Q: The target is a TF-B3 domain-containing protein from Saliceae: MEQVHLFTKKLKPTHISNALSVTTHALEAFPIPEGAHMMNFEAADATDNAWRFCLSTRLTGAYPKPVLLRSSWHRFVEQKGLAPEDRVVFFMERDGANDMIRVVLYYKD

The starting antibody Fv, numbered sequentially along each chain, is: VH: QVQLVQSGAEVKKPGASVKVSCKGSGYTFKSSFMHWVRQAPGQRLEWIGEIQPTQGETKYNQKFKGRVTLTVDISASTAYMELSSLRSEDTAVYYCARFMLGFSNHIWGQGTLVTVSS VL: DVVMTQSPLSLPVTPGEPASISCRSSQSLSLSGLNYNLNWYLQKPGQSPQLLIYGASLRASGVPDRFSGSGSGTDFTLKISRVEAEDVGVYYCMQTLQLPFTFGQGTKVEIK

Structure prediction before any mutation:
């Protein structure tokens, strides 16, 4: 199985209460259709539970600001008990016929 | 190889119920939503609903409200669709499908013909 | 529900010639400009549907490059640059913006 990194985020308080902002560079690694502004996608967590997220490239001022929209992201935060300084990693698992996105959590101790 | 294999054709009378099974193999069954879609003769494809395997959370097309129940048996890697109070217009091929939103990994079962006749 | 409308519903073609299928949605499939929540499927005779195009324009694995998708907002198009005999069947568009997911009526492509 091949793993392709999409993005890593160390969570800030605003990520716990609102949308998850990601870097513009993450859009280049994400399998987003050319010209797309928004992408619904599914990911599996470390225990193989399925989650649905929405990546949006909202314009703020002169530059896009990519986010995972709060409506889907907040459910994940609540159920996983995520807090500031915890880390999330999104990557693609490739095994030919069964590509999927994986989300892995690293809780701060 | 990723596969969805459905149970065989059913013939039912109006008012009865039918339960169609869909066994997944070649992937981690609980890691993706399972969808159900039907196609009546000469009609468009029609989404019935979806189920999240581990939590059992379901969403249904309102058209089928109260008549459809989706379930899963994770240990058997099998999803089920039960449709009750059958009518002649429920005669259709019923598909299970794995839709990986944002990806090309879409797999459909072979279909199960359900015929409702008196 | 988002209503999906395909045209034409029947498309007789001569092999080697191009074909074009239109799909229109009753509301934008974009929430803030460009959002391509549109898939195209082919159902060959006697088979279950198979994915051709996802995200309006991305070819699924193994799909020949004679198939291309385009469009945005409410208007989407599937093109086949040179139709082959194996391309016969019914083509469906499907929106994935919101539940319930909805399909177009289908476009039956057949050799004339």
């Amino acid at each position: 199985m091949e793993q392709v990194h999409l993005f890593t985020k160390k969570l800030k308080p605003t990520h716990i209460s609102n949308a998850l902002s990601v870097t513009t560079h993450a859009l280049e690694a994400f399998p987003i259709p050319e010209g797309a502004h928004m992408m619904n996608f599914e990911a599996a967590d470390a225990t193989d539970n399925a989650w649905r997220f929405c990546l949006s490239t909202r314009l703020t001022g002169a530059y896009p600001k990519p986010v995972l929209l709060r409506s889907s992201w907040h459910r994940f935060v609540e159920q996983k008990g995520l807090a500031p300084e915890d880390r999330v990693v999104f990557f693609m698992e490739r095994d030919g016929a069964n590509d999927m996105i994986r989300v892995v959590l690293y809780y701060k101790d | 190889q990723v596969q969805l294999v459905q149970s065989g054709a059913e013939v039912k009378k109006p008012g009865a119920s039918v339960k169609v099974s869909c066994k997944g193999s070649g992937y981690t069954f609980k890691s993706s939503f399972m969808h159900w879609v039907r196609q009546a003769p000469g009609q468009r494809l029609e989404w019935i609903g979806e189920i999240q395997p581990t939590q059992g959370e379901t969403k249904y097309n309102q058209k089928f409200k109260g008549r459809v129940t989706l379930t899963v048996d994770i240990s058997a890697s099998t999803a089920y669709m039960e449709l009750s109070s059958l009518r002649s217009e429920d005669t259709a091929v019923y598909y299970c499908a794995r839709f990986m939103l944002g990806f090309s990994n879409h797999i459909w079962g072979q279909g199960t013909l359900v015929t409702v006749s008196s | 529900d988002v209503v999906m409308t395909q045209s034409p519903l029947s498309l007789p073609v001569t092999p080697g010639e191009p074909a074009s299928i239109s799909c229109r949605s009753s509301q934008s499939l974009s929430l803030s400009g460009l959002n391509y929540n549109l898939n195209w499927y082919l159902q060959k005779p006697g088979q279950s549907p198979q994915l051709l195009i996802y995200g309006a324009s991305l070819r699924a694995s193994g799909v020949p490059d004679r198939f291309s998708g385009s469009g945005s907002g409410t208007d989407f198009t599937l093109k086949i640059s040179r139709v082959e005999a194996e391309d016969v069947g019914v083509y469906y568009c499907m929106q994935t913006l919101q539940l319930p997911f909805t399909f177009g009526q289908g476009t039956k492509v057949e050799i004339k």

A: All structures and binding effects here are model predictions, so experiments might show otherwise.

Q: Does the mutant with heavy Ser31 to Trp, heavy Phe33 to Leu, light Asn35 to Trp and light Leu58 to Met bind more tightly or more loosely than the start?

A: Far more loosely, by prediction. Originally, heavy Ser31 rests against target Asp48 and heavy Phe33 against target Glu42, Ala50 and Arg52, while light Asn35 and Leu58 meet target Met38 and Pro33. The mutant has no reliable pose to show which mutation hurts.

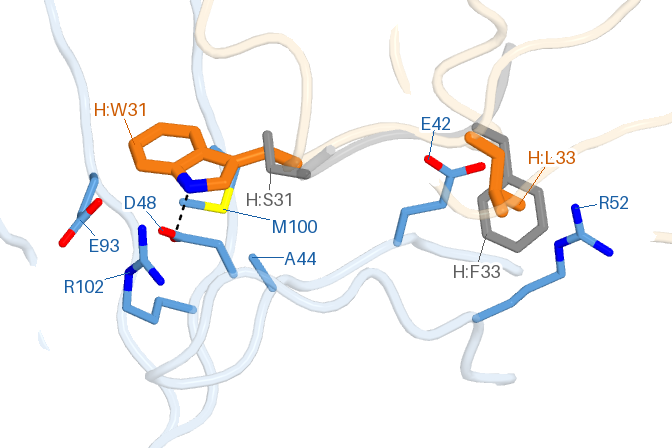
Heavy Ser31 to Trp and Phe33 to Leu, old side chains gray and new orange, with target residues including Glu42, Asp48 and Arg52 in blue. The close-ups each come from a single predicted structure, whose polar contacts are dashed; the text follows the consensus of the predictions, so the two can differ.

Q: Does light Asn35 to Gly compromise recognition?

A: No, predicted recognition is unaffected, and the start remains the parent sequence. This CDR-L1 position loses its contact with target Met38, while heavy Leu101 gains a backbone hydrogen bond to target Glu42.

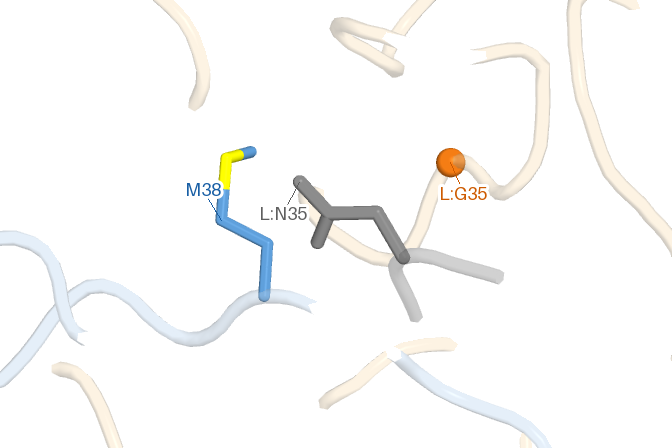
Light Asn35 to Gly, with target Met38.

Q: Evaluate heavy Gln52 to Asn, heavy Gly102 to Met and light Asn35 to Gly: better, worse or equivalent?

A: A better predicted binder, which becomes the parent sequence. In CDR-H3, Gly102 only grazes the target, whereas Met102 nestles against target Phe30, Pro31, Met39 and Phe41. Heavy Asn52 keeps the hydrogen bond to target Ala50's backbone and adds packing there. Filling the hydrophobic patch plausibly helps, though neither heavy mutation is isolated.

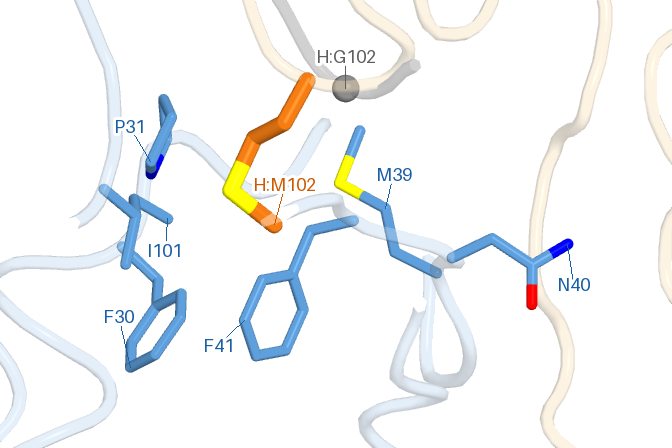
Heavy Gly102 to Met, with target Phe30, Pro31, Met39 and Phe41.

Q: Is heavy Thr54 to Leu worse at binding than the parent sequence?

A: Yes, it is predicted to be worse. Leucine still touches target Asn49 but lacks the hydroxyl to hydrogen-bond with it. Heavy Lys30 and Ser31 also lose bonds to the backbone of target Thr47 and Asp48, suggesting that bulk here in CDR-H2 unsettles the neighboring loop.

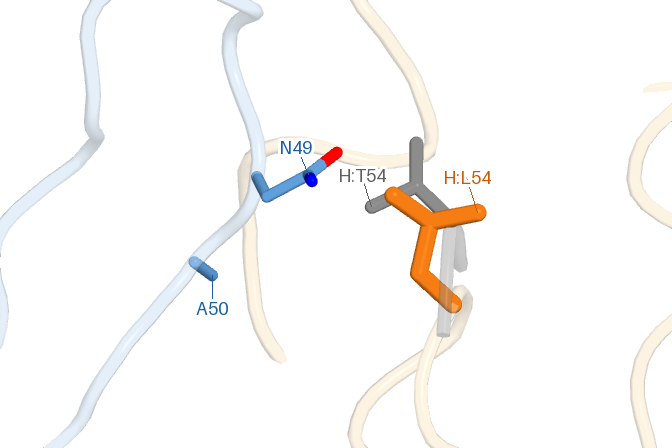
Heavy Thr54 to Leu, with target Asn49 and Ala50.

Q: I need a binder at least as good as the parent sequence. Does heavy Gln55 to Met clear that bar?

A: Yes, it is a predicted match, though it is not kept. Methionine gives up hydrogen bonds to target Ala50 and Arg75 and lies against target Trp51 and Gln79, which may compensate.

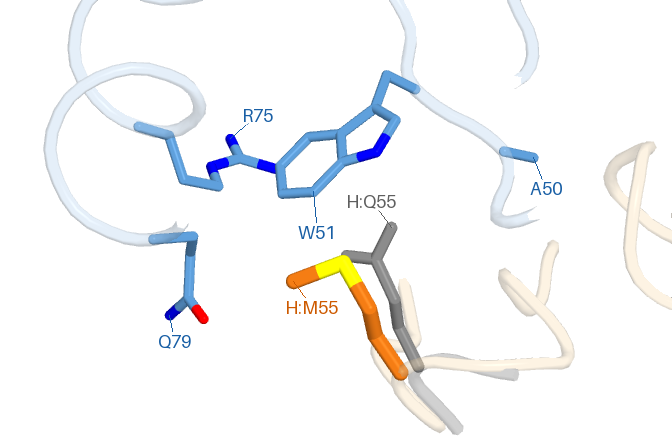
Heavy Gln55 to Met, with target Ala50, Trp51, Arg75 and Gln79.

Q: Is binding tighter or looser with heavy Gln55 to Asn, heavy Met102 to Gly, light Tyr36 to Asn and light Leu58 to Asn?

A: Looser, as modelled. Heavy Gly102 vacates the hydrophobic patch, and the shorter heavy Asn55 loses glutamine's hydrogen bonds. The light mutations remove packing against target Pro33, Gly35 and Ala36. Any of these losses could contribute.

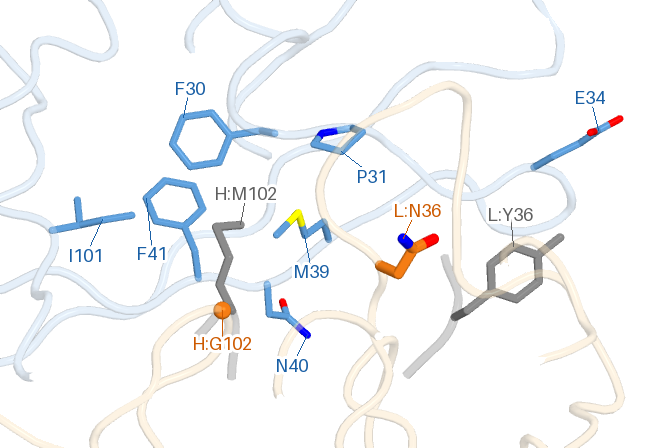
Heavy Met102 to Gly and light Tyr36 to Asn, with target Phe30, Pro31, Glu34, Met39 and Phe41.

Q: Does heavy Thr54 to Ser compromise recognition?

A: No, predicted recognition improves, and serine joins the parent sequence. It stays against target Asn49 but hydrogen-bonds to target Ala50's backbone instead. Heavy Ser31 trades packing for another bond to target Asp48's backbone. Given leucine's result, this site seems to suit a small hydroxyl side chain.

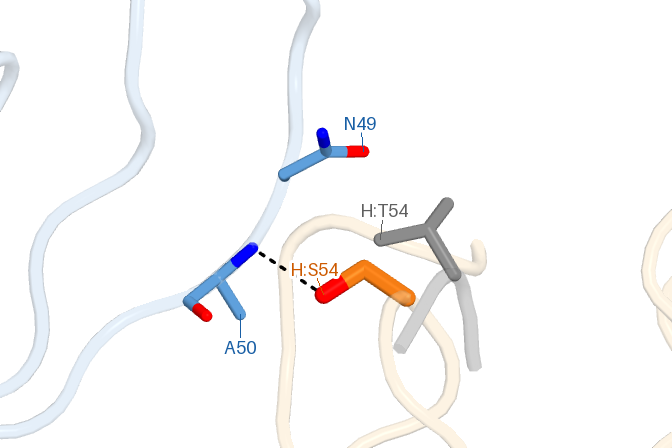
Heavy Thr54 to Ser, with target Asn49 and Ala50.

Q: Evaluate heavy Ser31 to Ala, Ser54 to Asp and Arg98 to Ala: better, worse or equivalent?

A: A far worse predicted binder, with no dependable pose. In the parent sequence these residues hydrogen-bond to target Asp48, Ala50 and Asn98, respectively. Removing donors and adding negative charge near target Asp48 could both hurt.

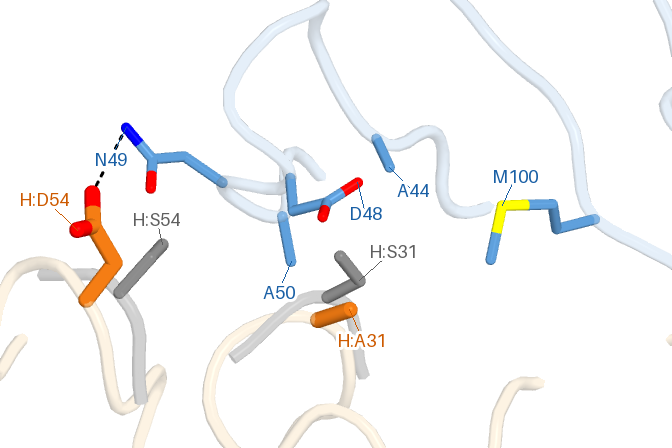
Heavy Ser31 to Ala and Ser54 to Asp, with target Asp48, Asn49 and Ala50.

Q: Is the mutant with heavy Arg98 to Gln, heavy Phe103 to Trp and light Tyr36 to Ile worse than the parent sequence?

A: Yes, its computed binding is worse. Heavy Gln98 loses the hydrogen bond to target Asn98. Heavy Trp103 keeps target Met92 and Ile101 but exchanges Asp99 and Met100 for Pro31, while light Ile36 meets target Pro33. Heavy Gln55's bond to target Arg75 also disappears, so no single cause stands out.

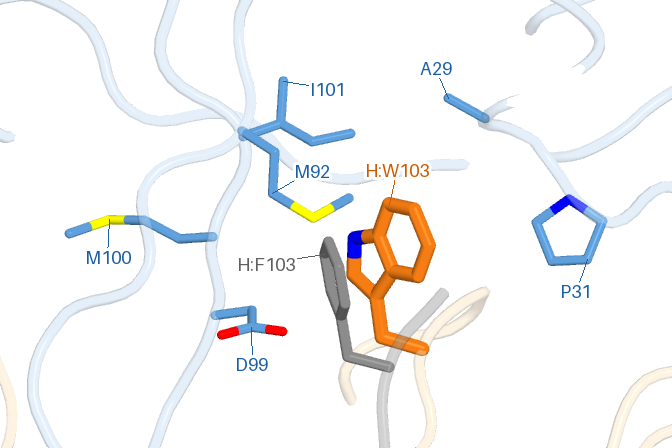
Heavy Phe103 to Trp, with target Pro31, Met92, Asp99, Met100 and Ile101.

Q: Does combining heavy Gln55 to Asn, light Leu34 to Gly and light Leu58 to Asn at least equal the parent sequence?

A: Yes, it matches it in prediction, without replacing it. Heavy Asn55 again loses glutamine's bonds, while light Gly34 and Thr96 gain backbone hydrogen bonds to target Gly35 and Asn40. Light position 58 only skims target Pro33 either way.

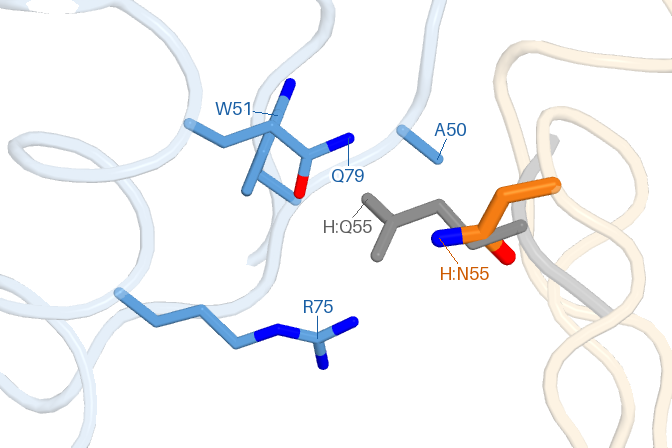
Heavy Gln55 to Asn, with target Ala50, Trp51, Arg75 and Gln79.

Q: Does heavy Met100 to Ser make binding tighter or looser?

A: Tighter, by prediction, and it is carried forward. This CDR-H3 methionine merely brushes target Glu42 and Asp99, and serine brushes only Glu42. The contacts do not explain the gain.

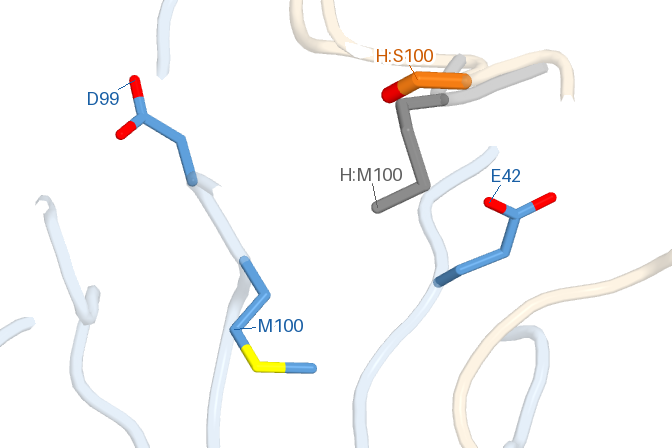
Heavy Met100 to Ser, with target Glu42, Asp99 and Met100.

Q: Do light Ser32 to Gly, Leu34 to Gly, Ala56 to Val and Phe101 to Trp together compromise recognition?

A: No, modelled recognition improves, and all four enter the parent sequence. Light Gly34 gives up leucine's packing against target Met38 and Met39, light position 32 stays marginal, and the other two make no lasting contact. Heavy Leu101 gains packing against target Phe41. The loops may settle differently, but the cause is unclear.

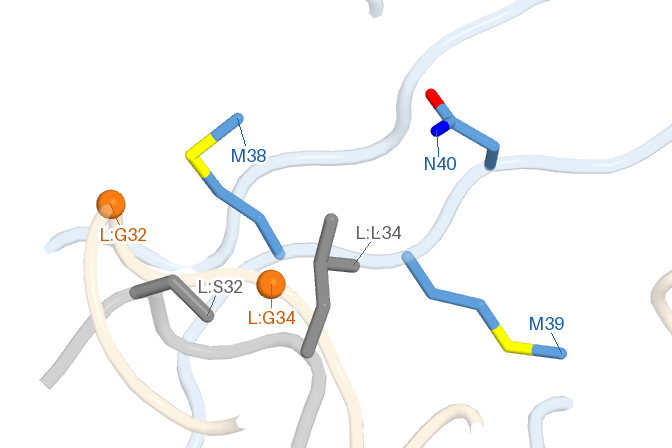
Light Leu34 to Gly and Ser32 to Gly, with target Met38, Met39 and Asn40.

Q: Evaluate light Tyr36 to Asn: better, worse or equivalent?

A: Equivalent in prediction, so tyrosine stays. Both lie against target Pro33, so the ring appears dispensable. Heavy Asn55 and light Asn58 are also tolerated, which points to heavy Met102 to Gly as the likely cost in their earlier combination, although the backgrounds differ.

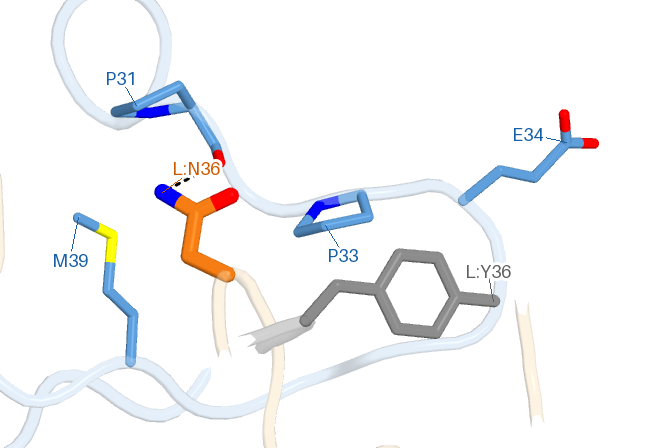
Light Tyr36 to Asn, with target Pro31, Pro33, Glu34 and Met39.

Q: Is the mutant with heavy Ser100 to Met, light Gly32 to Asp and light Gly35 to Asn worse than the parent sequence?

A: Yes, it is expected to bind worse. All three positions make only glancing contacts before and after, but heavy Gly26 loses its bond to target Asn98 and heavy Leu101 its packing against target Phe41. Restoring methionine reverses an earlier gain, though the light mutations may also matter.

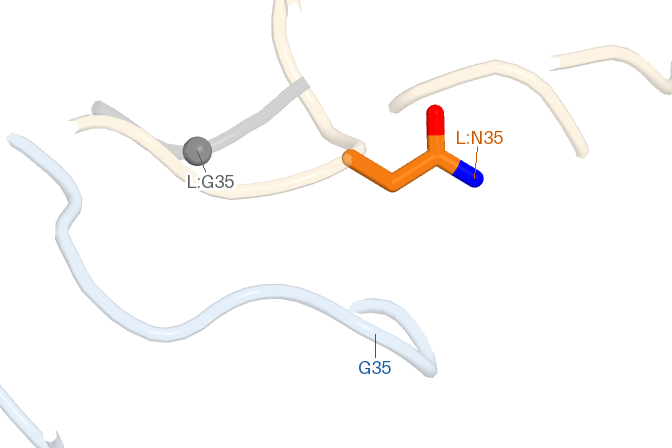
Light Gly35 to Asn, with target Gly35 and the old binder laid onto the new pose.

Q: Does the mutant with heavy Lys30 to Asp, heavy Asn52 to Ser, heavy Arg98 to Leu and light Gly33 to Ala clear the bar set by the parent sequence?

A: No, it is predicted to fall far short. In the parent sequence, heavy Lys30 hydrogen-bonds to target Thr47 and Asn49, heavy Asn52 to target Ala50, heavy Arg98 to target Asn98, and light Gly33 to target Met38. The new aspartate might repel target Asp48, but no trustworthy pose is available to check.

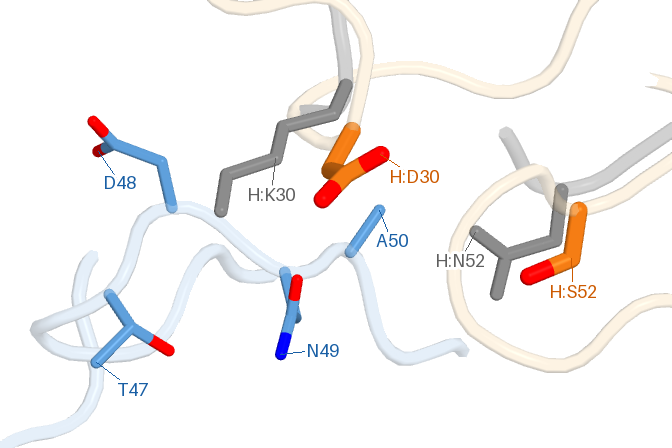
Heavy Lys30 to Asp and Asn52 to Ser, with target Thr47, Asp48, Asn49 and Ala50.

Q: Which design is best overall?

A: The last parent sequence, predicted to bind far better than the start. It carries heavy Asn52, Ser54, Ser100 and Met102, with light Gly32, Gly34, Gly35, Val56 and Trp101: VH: QVQLVQSGAEVKKPGASVKVSCKGSGYTFKSSFMHWVRQAPGQRLEWIGEINPSQGETKYNQKFKGRVTLTVDISASTAYMELSSLRSEDTAVYYCARFSLMFSNHIWGQGTLVTVSS VL: DVVMTQSPLSLPVTPGEPASISCRSSQSLSLGGGGYNLNWYLQKPGQSPQLLIYGVSLRASGVPDRFSGSGSGTDFTLKISRVEAEDVGVYYCMQTLQLPWTFGQGTKVEIK

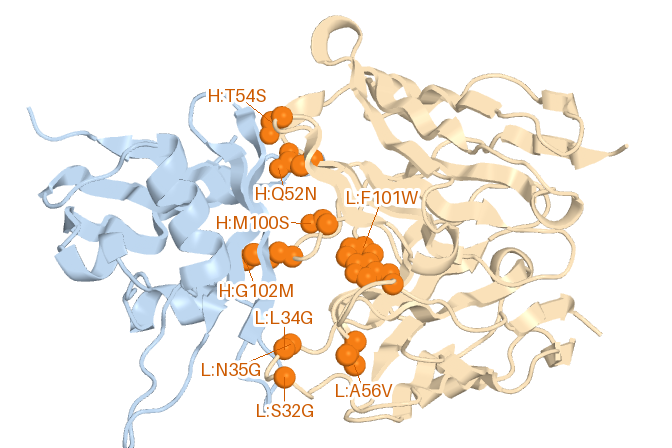
The final complex, target pale blue and binder pale orange, with side chains that differ from the start as orange spheres.

Q: What does this target want from a binder?

A: The predictions favor a hydrophobic CDR-H3 tip following a small heavy Ser100: heavy Leu101 along target Asn40 to Glu42, heavy Met102 against target Phe30, Pro31 and Met39, and heavy Phe103 against target Met92 and Ile101.

They also favor hydrogen-bond donors facing target Thr47 to Ala50, namely heavy Lys30, Ser31, Asn52 and a small Ser54. Heavy Phe33 packs against target Arg52, and heavy Glu50 and Glu57 form salt bridges with target Arg52 and Arg75. A glycine-rich CDR-L1 meets target Met38 through its backbone, while heavy position 55 and light position 36 tolerate some change.

The predictions argue against leucine at heavy position 54, methionine at heavy position 100, and probably glycine at heavy position 102. Replacing heavy Arg98 or placing acidic residues near target Asp48 also looks risky, though that evidence comes only from combined mutations.